The target was a DUF4174 domain-containing protein from Paracoccaceae: MVVFGDSPEDPNFLRQMELLARDLPALELRDVVLVTDTDPEARGEWRTRLRPRGFSLVLMDKDLRPVIRKPLPWEVREIVAAIDKFPLRRQEILERNPAGR

The starting design was a 94-residue minibinder: SRFRLEFDGLIRKGEDVGFKFSVRNEKTGRKIIIEFEPQGEKLTEKEIAEEKKEHTEFLLKVVKEANEGLEKRKELRELLGEDAEEEEDELLRR

Predicted complex (target, then binder):
């Protein structure tokens, strides 16, 4: 998961981080890797590849292929629901917890 | 469960430096990896330490909020009984 902001004080970035904090256990269960980039002038690798405009939330499967791109913060419930539908993530869930989500 | 912030090291991509942290669940041993993407600036060791401090302070606020949410759930469990434990996870998110 990559979160882009215009600065470390970007209101949408701060809101997204606040939302993530409200349900870290759900992210932990899914082995989420969070990457943040709040400096558009720094030419970060993910910024160059994904070319966001302003705040952007990008969800990727384990093969690092972008699947979902959102221009506003998402709640963890929405994030995990999307991740659980990824093909590689669905197989991992079945292997770890046969009862499912 | 109680989350703890850990610093895992620097991320080096050429001359650029980023930062890798983990938020570890101390009861399960599982973690969330949080990376600050390397910026396209060559930083001095003093500037690296200052950015590490800033990222650490930010993530400590995130961990504090997460731990406070777990404490609310514990309090609700004590008031409502054990049967509400898993159903209350959604309510504790807000």

The site comprised a helical face of the target running from Phe13 to Glu28, a strand from Val33 to Asp37, and the loop beyond it. The binder's third strand paired with the target strand, while its first helix lay against the helical face. All structures and outcomes described here were computed, and none was verified by measurement.

## Candidate 1: I32K/L70S

The binder's Ile32, on its third strand, rested against target Leu24, Leu27 and Glu28, while Leu70 in its first helix grazed target Pro25. Predicted affinity after I32K/L70S stood far below that of the starting design. No reliable complex emerged. Placing a charge among leucines was a likely cost, although the serine may have contributed.

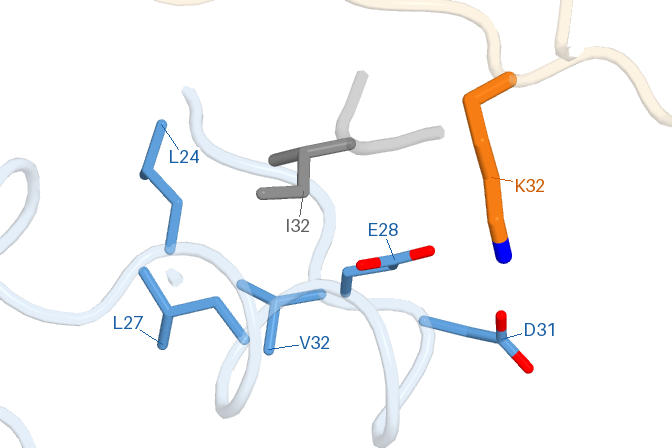
I32K overlaid on the earlier pose near target Leu24, Leu27 and Glu28, with the old side chain gray, the new one orange and target residues blue. These views use one predicted model apiece and draw its polar contacts as dashes; the description keeps to bonds found in a majority of the models.

## Candidate 2: I34L/E37P

Binder Ile34 touched target Leu34 across the paired strands. Glu37, in the following binder loop, hydrogen-bonded to the target backbone at Thr36, Glu45 and Trp46. With I34L/E37P, the binder was predicted to be a looser partner. Its placement was uncertain, leaving no contacts to explain the loss or assign it to either mutation.

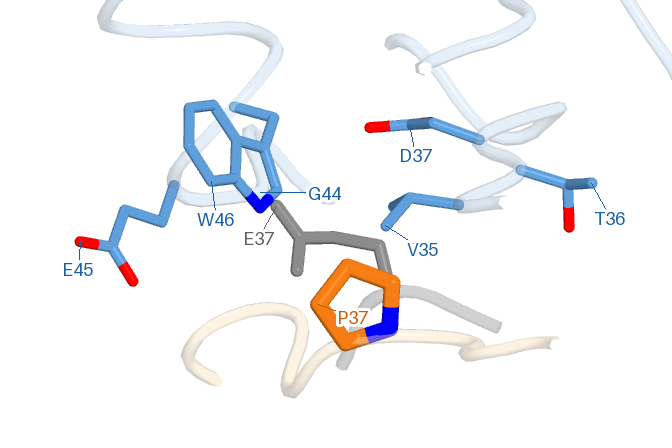
E37P beside target Thr36, Glu45 and Trp46.

## Candidate 3: R93Y

Arg93, in the binder's second helix, had no consistent target contact. The modelled interface after R93Y was about as stable as before. The tyrosine reached target Pro25 and Leu29, apparently adding little, and was not kept.

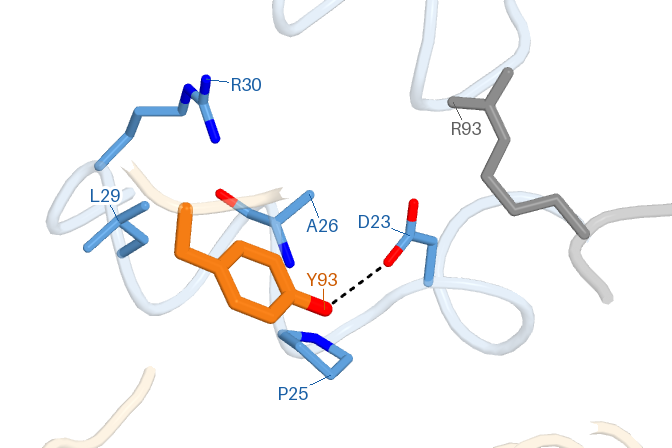
R93Y near target Pro25 and Leu29, with the old binder overlaid on the new pose.

## Candidate 4: K13Y/R30Y

Lys13, on the binder's first strand, formed a salt bridge with target Glu45, and Arg30 on its third lay against target Glu28. Predicted binding worsened with K13Y/R30Y. No dependable pose was found. Removing two positive charges near target glutamates may have weakened the attraction.

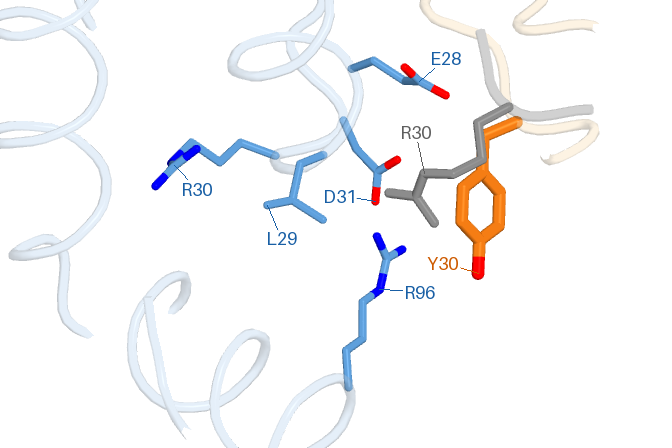
R30Y overlaid on the earlier pose near target Glu28 and Asp31.

## Candidate 5: I32K/V62E

This pair put charges at binder Ile32, beside target Leu24 and Leu27, and at Val62, which met target Ala21 from the first helix. Introduced into the starting design, I32K/V62E produced a large loss in computed binding. The binder could not be placed reliably, probably because burying charges against nonpolar surface is costly.

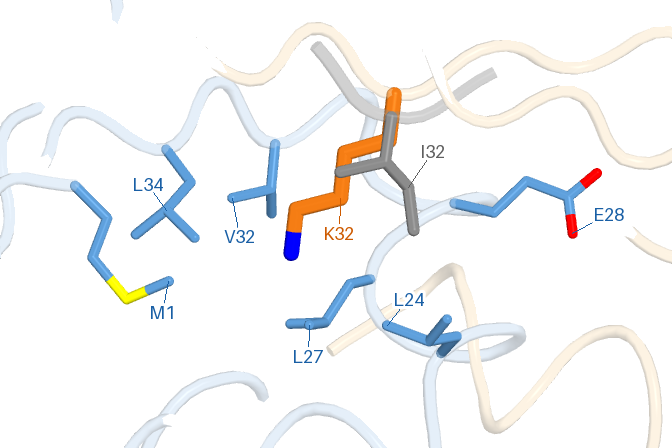
I32K overlaid on the earlier pose among target Leu24, Leu27 and Leu34.

## Candidate 6: R30E/E65Y

Binder Arg30 contacted target Glu28. Glu65, in the binder's first helix, touched target Ala21 and paired with Arg22, close to the like-charged Glu18. Predicted affinity after R30E/E65Y stood below that of the starting design. The pose was unresolved, but repulsion from Glu28 or loss of the salt bridge could have been responsible.

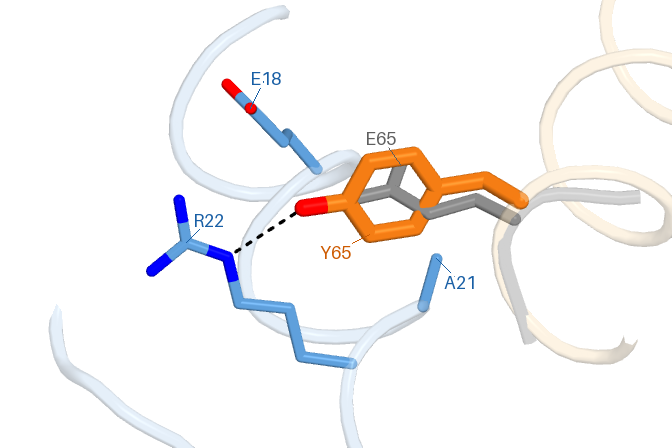
E65Y beside target Glu18, Ala21 and Arg22.

## Candidate 7: F3Y

Phe3, on the binder's first strand, lay against target Leu24 and Pro25. With F3Y, the target was predicted to find the binder a tighter partner, and this became the current lead. Tyrosine kept both contacts and added a hydrogen bond to target Glu28, so its hydroxyl likely supplied the gain.

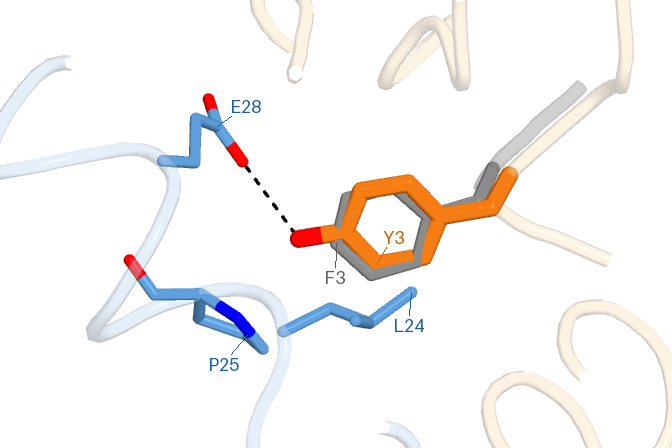
F3Y beside target Leu24, Pro25 and Glu28.

## Candidate 8: F58W/R93S

Phe58, in the binder's first helix, covered target Phe13, Leu14 and Met17, while binder Arg93 had no regular partner. The modelled interface after F58W/R93S was less stable than the current lead's. Tryptophan retained only Phe13, suggesting that the larger ring fitted poorly, and the serine made no lasting contact. New bonds from binder Arg30 to target Glu28 and Asp31 evidently did not compensate.

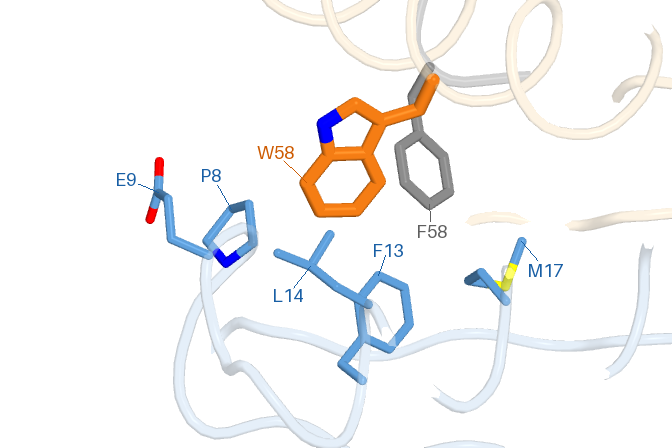
F58W beside target Phe13, Leu14 and Met17.

## Candidate 9: Y3F/G40N

Binder Tyr3 hydrogen-bonded to target Glu28, and Gly40, in a binder loop, shared a backbone hydrogen bond with target Ala42. Predicted binding worsened sharply with Y3F/G40N. No convincing complex remained. Beyond the lost hydroxyl, the loop may have needed a backbone shape that glycine adopts most easily.

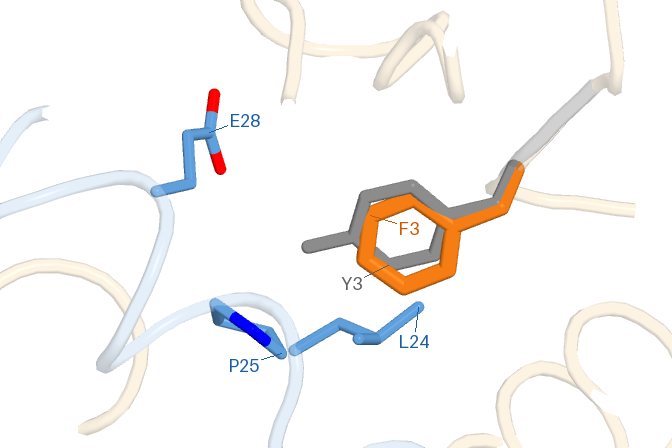
Y3F beside target Leu24, Pro25 and Glu28.

## Candidate 10: I32Q/L70I

Binder Ile32 sat against target Leu24, Leu27 and Glu28, and binder Leu70 against target Pro25. Introduced into the current lead, I32Q/L70I produced a large predicted loss. The pose was again uncertain. Glutamine is neutral, so polarity at position 32 may have been harmful even without charge, although that position never changed alone.

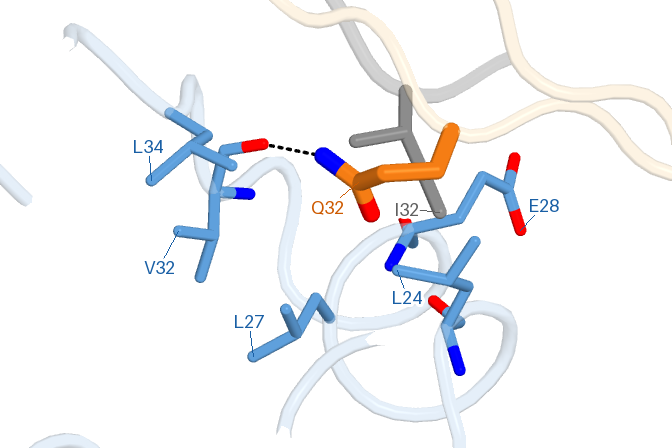
I32Q beside target Leu24, Leu27 and Glu28.

## Candidate 11: R30A/P38I

Binder Arg30 leaned on target Glu28, and Pro38 in the binder's loop brushed target Gly44. Computed affinity after R30A/P38I stood far below that of the current lead. Alanine still touched Glu28, isoleucine skimmed target Ala42, and binder Phe36 met target Thr36. These contacts did not explain the drop, which may have reflected lost charge or loop rigidity.

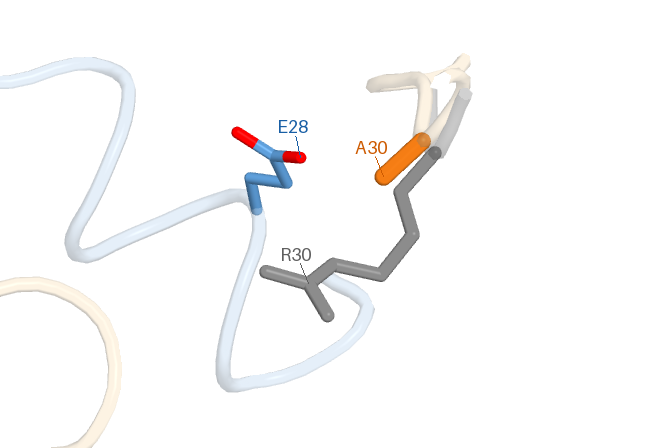
R30A beside target Glu28.

## Candidate 12: V62F/R94Q

Binder Val62 reached only target Ala21, and the binder's terminal Arg94 had no persistent contact. V62F/R94Q made the binder a tighter predicted partner, and both mutations entered the current lead. Phenylalanine spanned target Met17, Leu20, Ala21 and Leu24, and binder Glu65 regained its salt bridge to target Arg22. The glutamine had no steady partner, so fuller hydrophobic packing was the likeliest cause, though it was not tested separately.

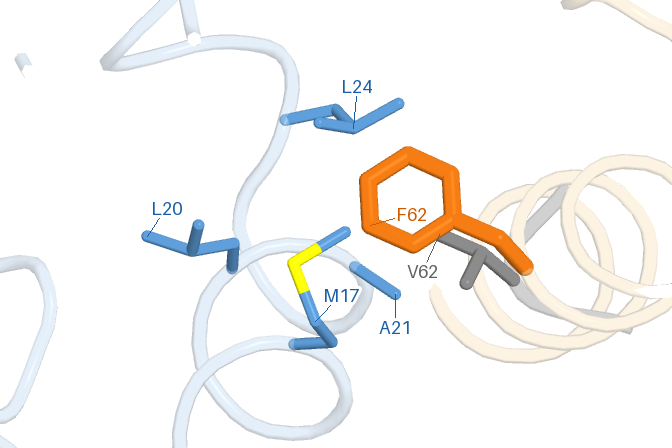
V62F among target Met17, Leu20, Ala21 and Leu24.

## Candidate 13: E37P/E65I

Binder Glu37 bonded to the target backbone but lay near target Asp37, while binder Glu65 paired with target Arg22 but lay near Glu18. The modelled interface after E37P/E65I was more stable, and both were carried forward. Proline touched target Val35, isoleucine met target Ala21 and Arg22, and binder Gln39 gained a backbone hydrogen bond to target Arg43. Relief of two charge repulsions may have outweighed the lost bonds and the packing given up by binder Ala66 and Leu70.

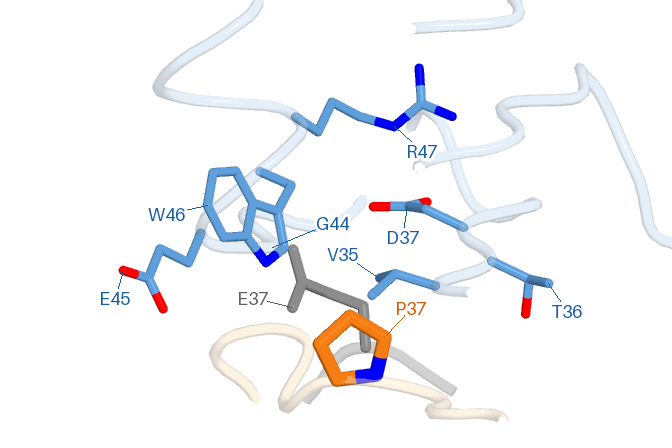
E37P beside target Val35, Asp37 and Trp46.

## Candidate 14: G69Q/E82D

Neither Gly69 in the binder's first helix nor Glu82 in a binder loop engaged the target consistently. Predicted binding improved with G69Q/E82D, making this the current lead. Glutamine reached target Arg22, while the aspartate found no regular partner. The added contact or a steadier helix without glycine could have helped, but the mutations were not separated.

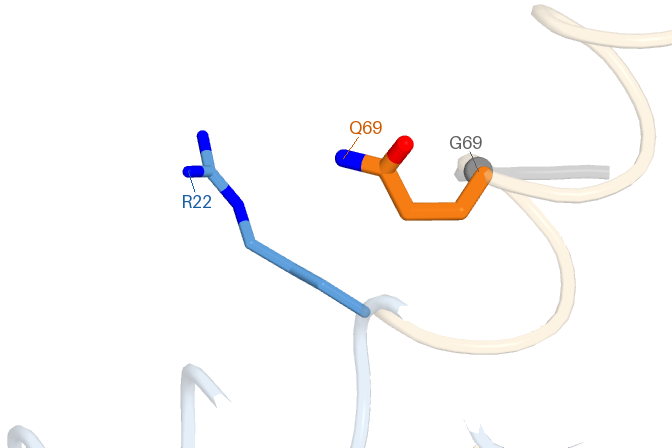
G69Q beside target Arg22.

## Candidate 15: N25D/I34L

Asn25, on the binder's second strand, hydrogen-bonded to target Glu28, and binder Ile34 touched target Leu34. N25D/I34L produced essentially no net change in predicted binding and was not kept. Leucine preserved the strand contact. Aspartate traded the hydrogen bond for a like-charge pairing, and binder Ile32 lost target Leu27, so the contacts left this tolerance unexplained.

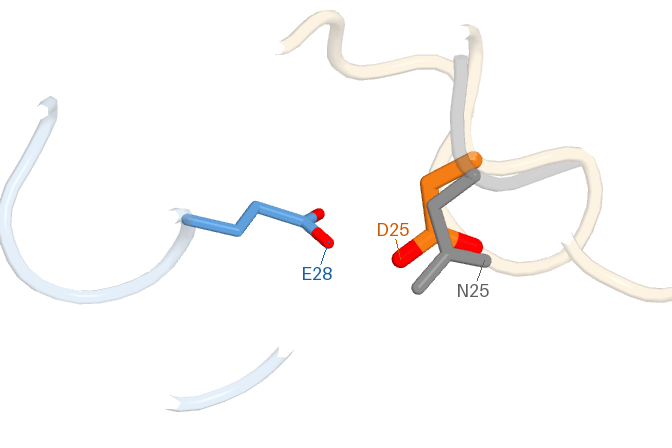
N25D beside target Glu28.

## Candidate 16: E35L/R93Y

Glu35, on the binder's third strand, made backbone hydrogen bonds to target Leu34 and Thr36, and binder Arg93 now lay against target Arg77. Predicted affinity after E35L/R93Y stood about level with that of the current lead, which was retained. Leucine kept the backbone bonds and added contacts with target Val33 and Val35, while tyrosine made no lasting contact. The backbone probably mattered more than the side chain at position 35.

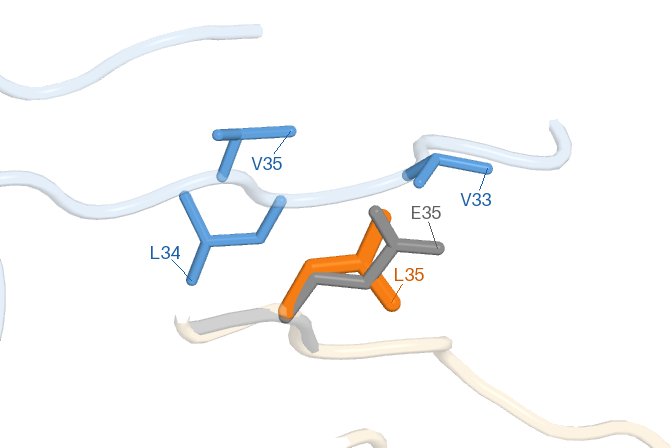
E35L beside target Val33, Leu34 and Val35.

## Candidate 17: I34L/R73F

Binder Ile34 contacted target Leu34. Arg73, in the binder's first helix, bonded to the backbone of target Arg22 and formed a salt bridge with Asp23. With I34L/R73F, the binder was expected to be a much looser partner. It had no well-defined pose. Since candidate 15 tolerated I34L, the likelier cause was phenylalanine's inability to make either of arginine's polar bonds.

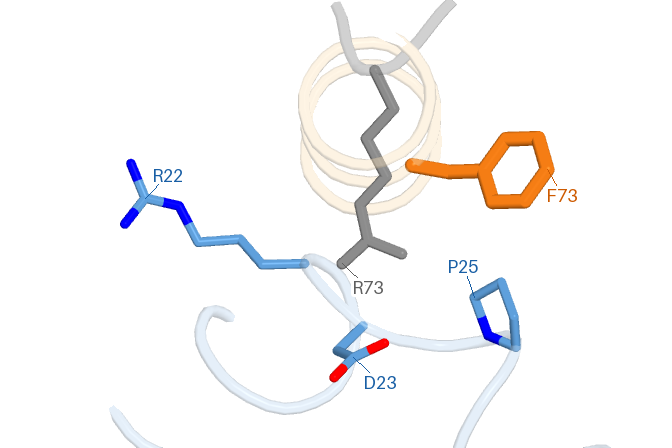
R73F overlaid on the earlier pose near target Arg22, Asp23 and Pro25.

## Candidate 18: A66K/R73F

Ala66, in the binder's first helix, sat against target Leu24, while binder Arg73 held target Arg22 and Asp23. The interface after A66K/R73F was predicted to be far less stable. No trustworthy arrangement emerged. The result again implicated Arg73, although a long, charged lysine against Leu24 could also have hurt.

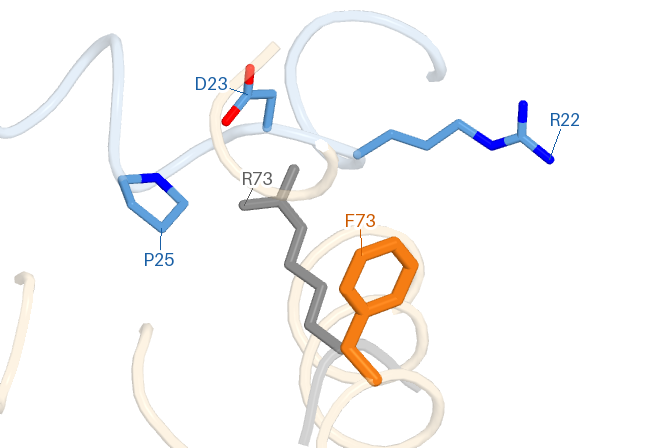
R73F superimposed on the earlier pose beside target Arg22 and Asp23.

## Candidate 19: I33P/T44S

Ile33, on the binder's third strand, touched target Val33 and shared a backbone hydrogen bond with target Leu34. Thr44, in a binder loop, had no stable contact. Predicted binding held with I33P/T44S, and the current lead stayed unchanged. Proline kept both interactions, presumably because the bond used its carbonyl oxygen, and the serine remained unengaged.

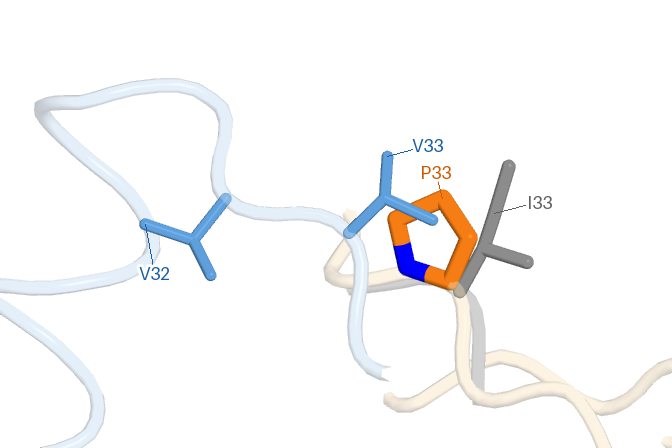
I33P beside target Val32 and Val33.

## The final design and the target's preferences

Candidate 14 was the best design overall, with predicted binding far above the start. It carried F3Y/E37P/V62F/E65I/G69Q/E82D/R94Q: SRYRLEFDGLIRKGEDVGFKFSVRNEKTGRKIIIEFPPQGEKLTEKEIAEEKKEHTEFLLKFVKIANEQLEKRKELRELLGDDAEEEEDELLRQ

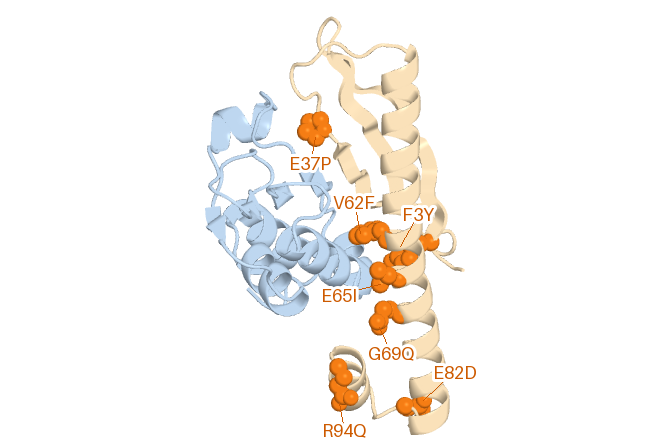
The final complex, with the target pale blue, the binder pale orange and side chains that differ from the start as orange spheres.

The predictions favored nonpolar cover for the target's helical face, supplied by binder Ile32, Phe58, Phe62, Ile65 and Ala66. Around that patch, they favored binder Tyr3 and Arg30 at target Glu28, Gln69 against target Arg22, and Arg73 at target Asp23. Binder positions 33 to 35 supplied backbone pairing and tolerated several side-chain changes. Proline at 37 depended on context, appearing in both a predicted loss and a predicted gain.

The predictions argued against polar or charged residues at binder positions 32, 62 and 66, tryptophan at 58, removal of the arginines at 30 and 73, and replacement of Pro38, Gly40 or Leu70. Among the retained mutations only F3Y was tested alone, so the other preferences were inferred from paired changes and modelled contacts.